Student: The target is the TnpV protein from Emergencia sp. 1XD21-10.

Target sequence: MNKRKISGERRKRMDLQKEEISYRKMGNVYLPEFQEDSEELIMEETVGKYGMMRARFLYEEKGATYSSMNLQGTLLPHLKEVNQTAEEMREMLIQKRVEALGLSEEMKNENPIKWVSSMQQITMEVENAIERELITI

Starting nanobody: QVQLQESGGGLVQPGGSLRLSCAASGDISKIDLMGWYRQSPGKQRELVATILNSGRANHVYSVKGRFTISRENAKNAWYLQMNSLKPEDTGVYYCHAFTIDEPYSWGQGTQVTVSS

Modelled complex:
């Protein structure tokens, strides 16, 4: 067992596909042919939709912060916390908007097209708010 | 309409502590999320911490473990406890109230200066 993983460059080459699969990827049932896609799928499963959005924002717009947090081991915990907060905010705001607009199961049955379009608008407003208040800051 | 007033800023030595307060008035039941932001000279305003009405809080990496955002429901007030202050924490700190159905509300800011 060589620490080579371990050699000079950690995910080298020694059986790279084998090492990656035998240590981590067996718990992930997805085996895409592209390492980038595989890593993205694993991260989203780990940190959630909003955690992934936050990671992407930090990587693209605040790269020094991203690198520092990753190096110090604080990136994943941060992304998980953002996701939890964002999911709670989403549920809270959708419920608030639904109540404010009087959207009900009765309306859904009587005018389903209007109900769907109203819910889509509410969802878009809530997602935009989450992005502004939690993600792109 | 929600009005916000910050207080508690000041001059402090590195390693010291300050507690910022944000008092809210007006339609405070409409507030969905409160945040503290700061602006250092020559930089854009940046988030420091947020808190939902449920009490769930998030802090940015640079202040985690040193700053704590909190809410006192009985006083309609929010706080930012700042410990182990560093010179890079210097700036104007703003309280921010987010409501889904109204324009953002900002306080006027309170100056925090960390210097020997």
């Amino acid at each position: 067992m060589n620490k080579r993983k371990i050699s000079g460059e950690r995910r080298k080459r020694m059986d790279l596909q084998k090492e990656e699969i035998s240590y981590r990827k067996m718990g992930n049932v997805y085996l895409p042919e592209f390492q980038e896609d595989s890593e993205e799928l694993i991260m989203e499963e780990t940190v959630g939709k909003y955690g992934m959005m936050r990671a992407r924002f930090l990587y693209e717009e605040k790269g020094a912060t991203y690198s520092s947090m990753n190096l110090q081991g604080t990136l994943l915990p941060h992304l998980k916390e953002v996701n939890q907060t964002a999911e709670e905010m989403r549920e809270m705001l959708i419920q608030k908007r639904v109540e404010a607009l009087g959207l009900s199961e009765e309306m859904k049955n009587e005018n389903p097209i209007k109900w769907v379009s109203s819910m889509q608008q509410i969802t878009m407003e809530v997602e935009n708010a989450i992005e502004r208040e939690l993600i792109t800051i | 309409q929600v009005q916000l007033q910050e207080s508690g800023g000041g001059l402090v030595q590195p390693g010291g502590s300050l507690r910022l307060s944000c008092a809210a008035s007006g339609d405070i039941s409409k507030i969905d999320l409160m945040g503290w932001y700061r602006q250092s000279p020559g930089k854009q305003r940046e988030l420091v911490a947020t808190i939902l009405n449920s009490g769930r809080a998030n802090h940015v990496y640079s202040v985690k473990g040193r700053f704590t955002i909190s809410r006192e429901n009985a006083k309609n007030a929010w706080y930012l406890q700042m410990n182990s202050l560093k010179p890079e924490d210097t700036g104007v700190y703003y309280c921010h109230a987010f409501t889904i159905d109204e324009p953002y509300s900002w306080g006027q800011g309170t100056q925090v200066t960390v210097s020997s």

Nothing here is measured: the structures and outcomes are all computed predictions.

What does the first step, D32N+S54H+R56F, do?

Tutor: It comes out far behind the starting design, our reference, in the prediction. D32 in CDR1 forms a salt bridge with target K96. In CDR2, S54 hydrogen-bonds to target E88, while R56 pairs with that glutamate and hydrogen-bonds to target Q84. The variant cannot be placed reliably, perhaps because both charge pairs are removed.

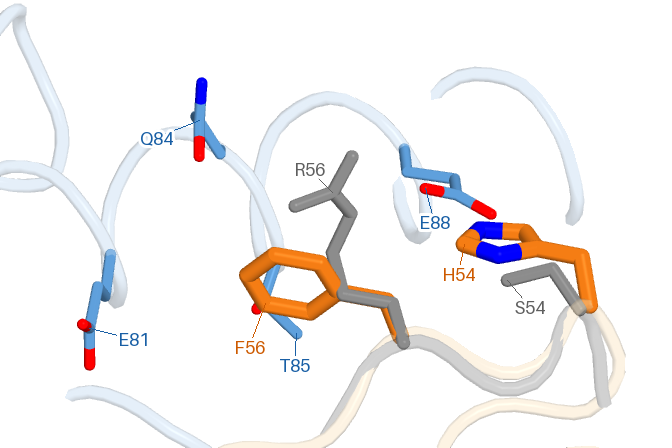
R56F and S54H are overlaid on the reference pose near target E81, Q84, T85 and E88, with old side chains gray, new ones orange and target residues blue. The close-ups each come from a single predicted structure, whose polar contacts are dashed; only those that persist from model to model count as bonds in the text.

Student: What about R56I+I100Y?

Tutor: Predicted affinity falls. I56 still touches target E88 but cannot form a salt bridge. In CDR3, I100 rests against target L93, K96, R97 and V126, whereas tyrosine keeps only R97. The binder's S54 and N58 also lose their hydrogen bonds, so either replacement could contribute.

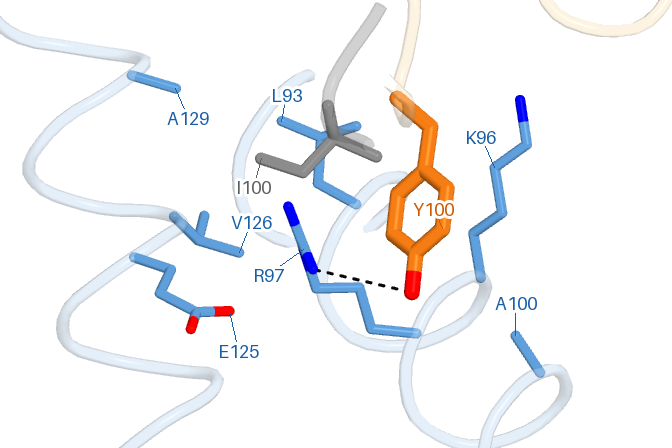
I100Y is shown with target L93, K96, R97, V126 and their neighbours.

Student: How does D32T+L52S fare?

Tutor: Predicted binding is much weaker, with no dependable pose. Threonine cannot supply D32's charge to target K96, and serine is probably too small and polar to stand in for CDR2's L52, which lies against target T85, E88 and M89.

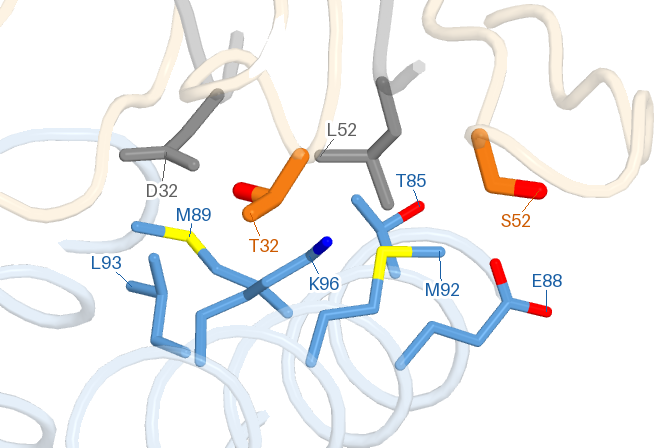
D32T and L52S appear beside target T85, E88, M89, M92, L93 and K96.

Student: And M34I+N53S+S54T?

Tutor: Predicted affinity rises, and all three replacements enter the reference. In CDR2, T54 keeps the hydrogen bond to target E88 and now nestles against E88 and M92. The binder's S53 grazes that methionine, and D32 gains contact with it too. Position 34 in CDR1 has no lasting contact before or after. Threonine's extra methyl group plausibly adds packing while its hydroxyl preserves the bond, though this step isolates no single cause.

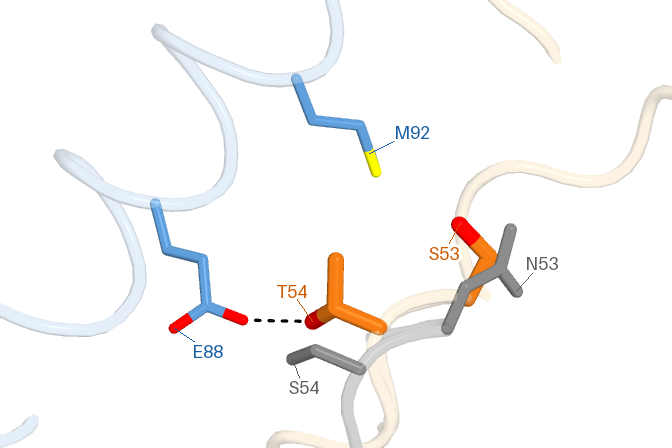
S54T and N53S are drawn with target E88 and M92.

Student: What happens with L33E+I100L?

Tutor: The pair lands far behind in the prediction, and its placement is uncertain. L33 in CDR1 touches target M89, so glutamate would put a charge against a nonpolar side chain. Leucine at 100 stays hydrophobic but branches differently, which might disturb the fit against target L93, K96 and R97.

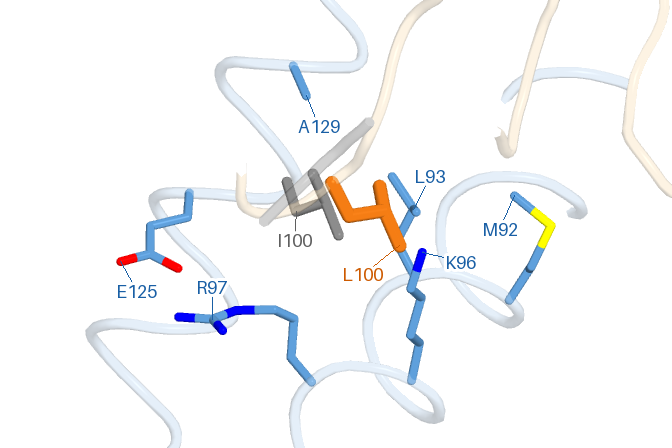
I100L is overlaid on the reference pose among target residues including L93, K96 and R97.

Student: What does K30W+S53F+H96V give?

Tutor: A large fall in predicted affinity. In the reference, the backbone of CDR1's K30 hydrogen-bonds to target K96, S53 brushes target M92, and CDR3's H96 hydrogen-bonds to target E133. Valine cannot make that last bond, and two new aromatic side chains may crowd the interface, but there is no trustworthy pose to check.

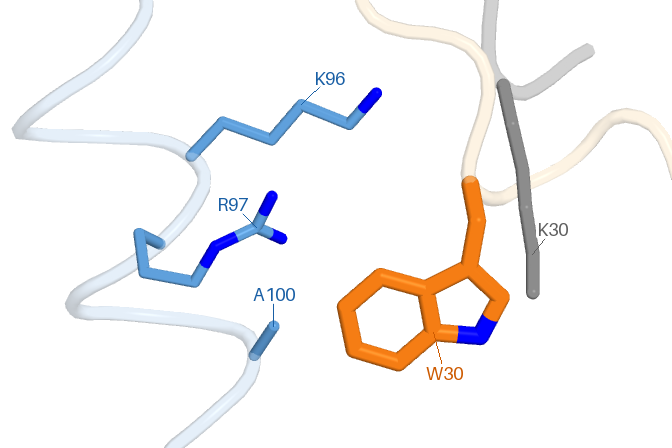
K30W is shown near target K96, R97 and A100.

Student: How about I34M+T99S+E102L?

Tutor: Predicted binding is essentially unchanged, so the reference stays. Positions 34 in CDR1 and 102 in CDR3 make no steady contact in either form, and S99 in CDR3 only just reaches target K96. Elsewhere, I100 gains contact with target V126 and D101 a salt bridge to target K96, while R56 loses its hydrogen bond to target Q84. The replaced positions seem tolerant because they hardly engage the target.

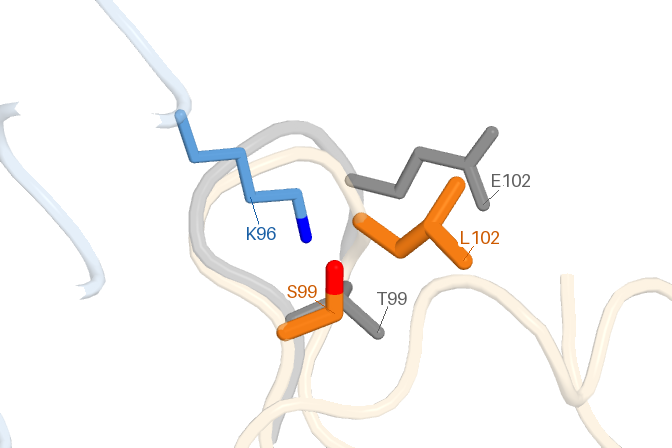
T99S and E102L appear with target K96.

Student: Where does L33Y+D101K+Y104F end up?

Tutor: Far behind in the prediction. Y33 still touches target M89, but in CDR3, D101's salt bridge to target R97 gives way to two neighbouring positive charges, and F104 lacks the tyrosine's faint contact with target R132 and E133. The binder shifts, gaining some contacts but losing K30's bond to target K96. Charge repulsion is a likely contributor.

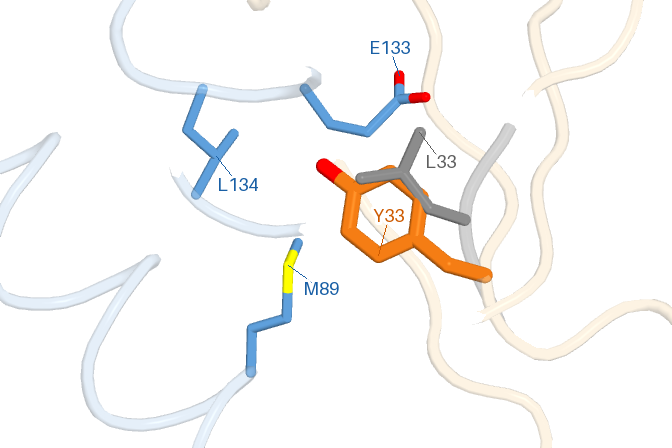
L33Y is drawn beside target M89, E133 and L134.

Student: What is the effect of L52E+S53G+Y104W?

Tutor: Predicted affinity drops sharply, and no clear pose emerges. Glutamate at 52 would trade leucine's nonpolar contact for a negative charge beside target E88, a plausible penalty. S53 and Y104 only skim the target, though a flexible glycine or bulky tryptophan could also matter.

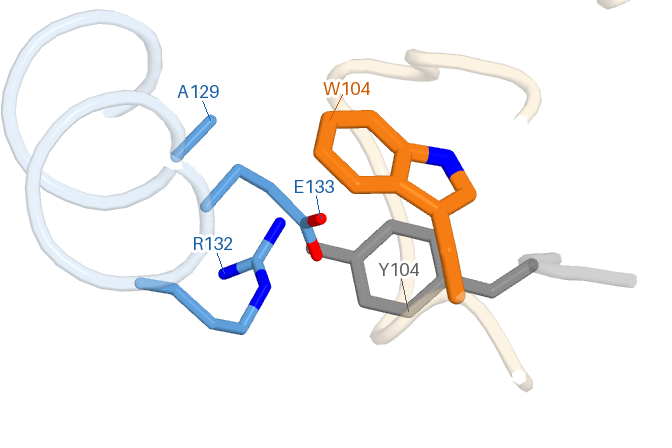
Y104W is shown with target A129, R132 and E133.

Student: And the step L33W+L52F?

Tutor: Binding is predicted to be far weaker. Both leucines meet target M89, and L52 also touches target T85 and E88. The replacements are still hydrophobic, yet the variant has no reliable placement, which suggests that size and shape matter around this methionine.

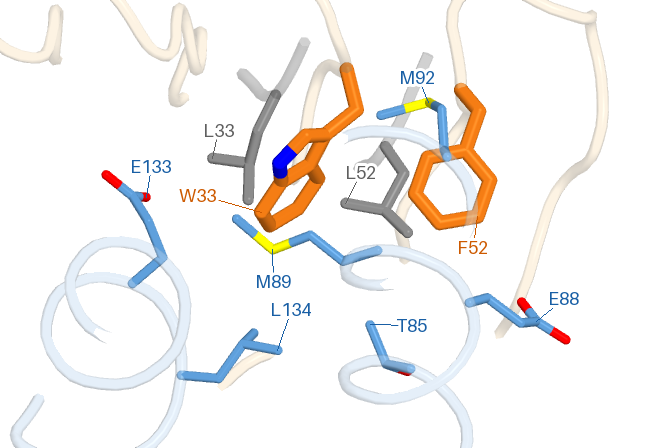
L52F and L33W appear with target T85, E88, M89, M92, E133 and L134.

Student: What comes of L52N+R56K+Y104R?

Tutor: It trails the reference by a wide margin in the prediction. Asparagine puts a polar group where L52 meets target M89. Lysine keeps R56's charge but lacks its flat, multiply hydrogen-bonding tip for target Q84 and E88, and R104 would bring a charge near target R132 and E133. With the pose unresolved, these remain possible causes.

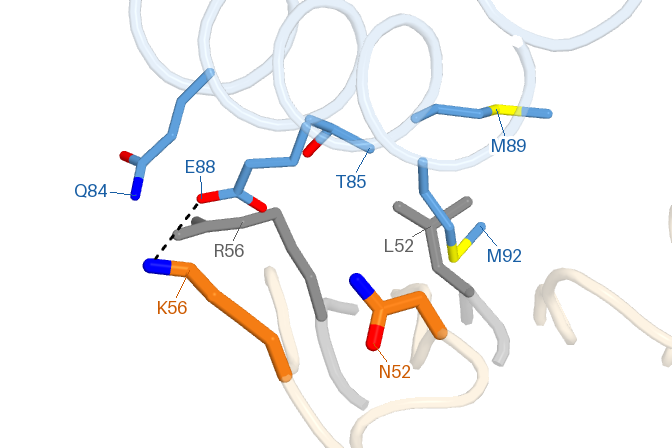
R56K and L52N are drawn near target Q84, T85, E88, M89 and M92.

Student: How does L52H+N58E+F98W compare?

Tutor: Predicted affinity falls steeply, leaving no credible pose. Besides changing L52, this step removes CDR2's N58, which hydrogen-bonds to target T85, and enlarges CDR3's F98, which sits against target M89, A129 and E133. Glutamate may be unwelcome near the acidic target E81, and tryptophan may fit poorly in phenylalanine's place.

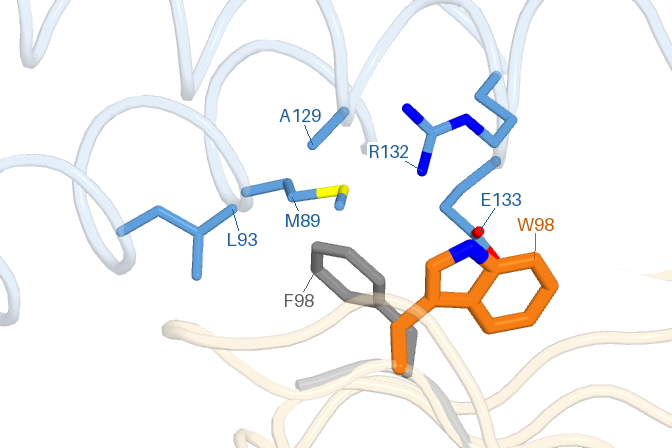
F98W is overlaid on the reference pose with target M89, L93, A129, R132 and E133.

Student: What about K30R+L52Y+R56D?

Tutor: Predicted binding is much weaker. The binder moves, R30 lacks the backbone bond to target K96, and Y52 lies on target M89 and M92. D56 touches only target M92, giving up arginine's links to Q84, T85 and E88, and the binder's T54 also loses its bond to E88. Reversing the charge opposite that glutamate may help displace CDR2.

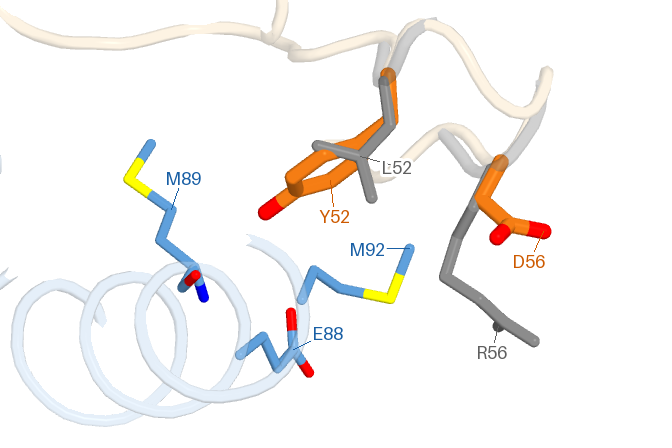
L52Y and R56D are shown near target E88, M89 and M92, with the old binder overlaid on the new pose.

Student: What does N58K+F98I do?

Tutor: It comes out far behind, and the prediction cannot settle on a pose. Lysine may be too long to reproduce N58's hydrogen bond to target T85, while isoleucine lacks the broad ring that F98 presents to target M89, A129 and E133. Either could be responsible.

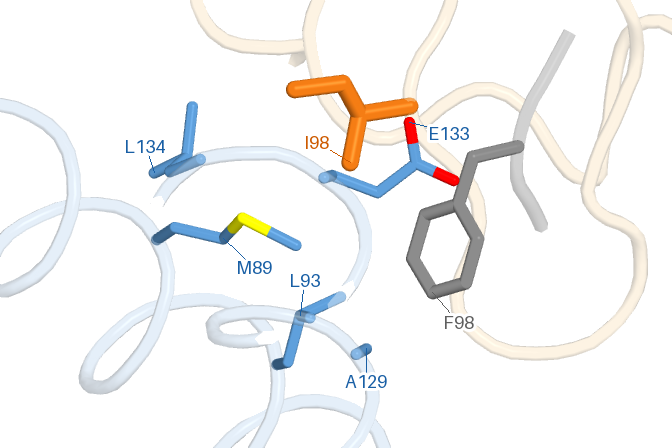
F98I appears among target M89, L93, A129, E133 and L134.

Student: And L33H+R56K?

Tutor: There is a large drop in predicted affinity, with no dependable placement. Histidine is more polar than the leucine touching target M89, and lysine may not reproduce arginine's hold on target Q84 and E88. Keeping a positive charge at 56 does not suffice in this combination.

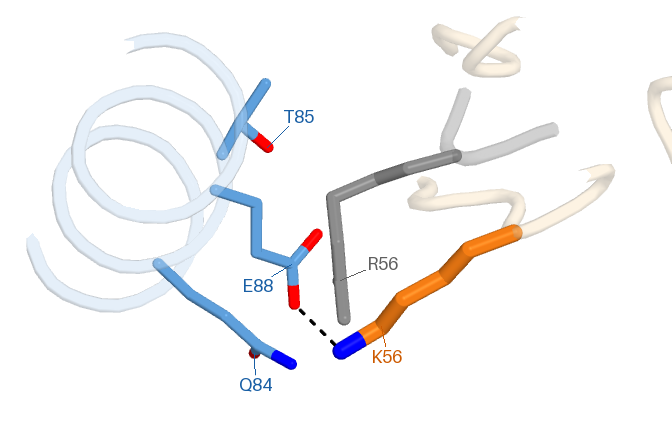
R56K is drawn with target Q84, T85 and E88.

Student: How does I28V+N58H fare?

Tutor: It comes out ahead in the prediction and becomes the reference. H58 exchanges asparagine's bond to target T85 for a hydrogen bond and close contact with target E81, and the binder's H59 backbone now bonds to E81 as well. This seems to outweigh losing D32's contact with target M92 and R56's bond to target Q84. Position 28 in CDR1 has no steady contact either way, though an indirect effect is possible.

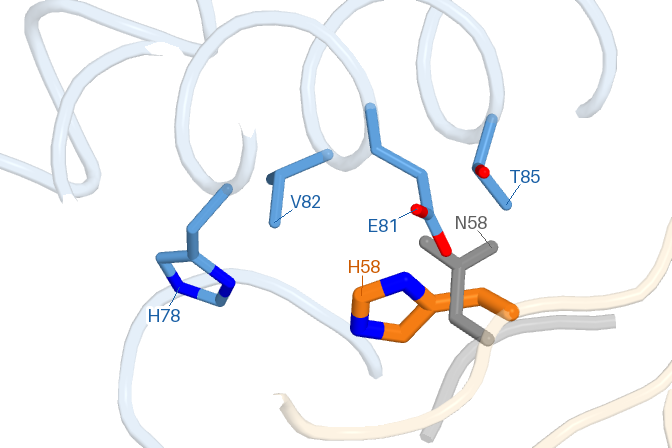
N58H is shown beside target H78, E81, V82 and T85.

Student: What happens with L52Y+D101G?

Tutor: Predicted binding is weaker. Y52 leaves target T85, reaches M92 and hydrogen-bonds to the backbone of M89, while glycine forfeits the salt bridge to target R97. The binder shifts, making new framework contacts but losing K30's bond and D32's packing with target K96. The gains apparently do not cover the losses.

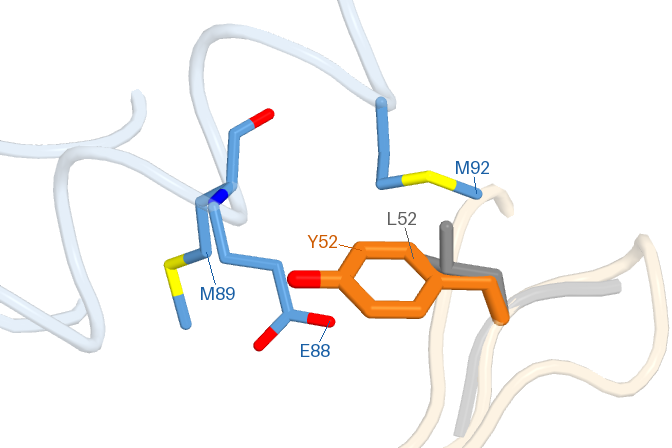
L52Y appears near target E88, M89 and M92, with the old binder overlaid on the new pose.

Student: What does D32L+F98H+I100V give?

Tutor: Predicted affinity falls a long way, and the pose is unreliable. Leucine cannot keep D32's salt bridge to target K96, histidine offers target M89 and A129 a more polar ring, and valine shortens the side chain against target L93, K96 and R97. Their separate effects are unknown.

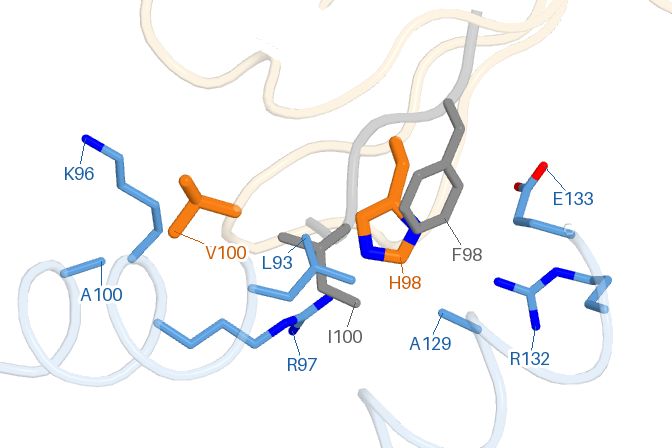
F98H and I100V are drawn with target residues including L93, K96, R97, A129 and E133.

Student: Which design is best overall, and what does this target want?

Tutor: The best carries I28V+M34I+N53S+S54T+N58H. It comes out far ahead of the start in the prediction, with a confidently modelled interface.

Final nanobody: QVQLQESGGGLVQPGGSLRLSCAASGDVSKIDLIGWYRQSPGKQRELVATILSTGRAHHVYSVKGRFTISRENAKNAWYLQMNSLKPEDTGVYYCHAFTIDEPYSWGQGTQVTVSS

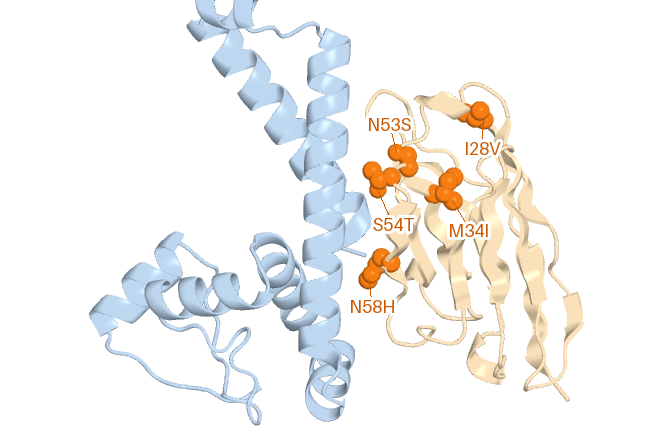
The whole final complex shows the target in pale blue and the binder in pale orange, with side chains that differ from the start as orange spheres.

Tutor: The predictions favor a hydrophobic centre ringed by matching polar groups. The binder's L33, L52 and F98 surround target M89, and I100 lies against target L93, K96 and R97. Around them, acidic D32 and D101 pair with target K96 and R97, basic R56 and framework K64 pair with target E88 and E81, and the binder's H96 hydrogen-bonds to target E133. Both improving steps include CDR2 side chains that hydrogen-bond to a target glutamate while resting against it: T54 at E88 and H58 at E81.

The predictions disfavor removing or reversing the charges at 32, 56 and 101, and changing the shape or polarity of 33, 52, 98 and 100. Since every step combines replacements, these preferences are inferred from patterns. They point to keeping the centre and its salt bridges intact while refining the CDR2 contacts beside them.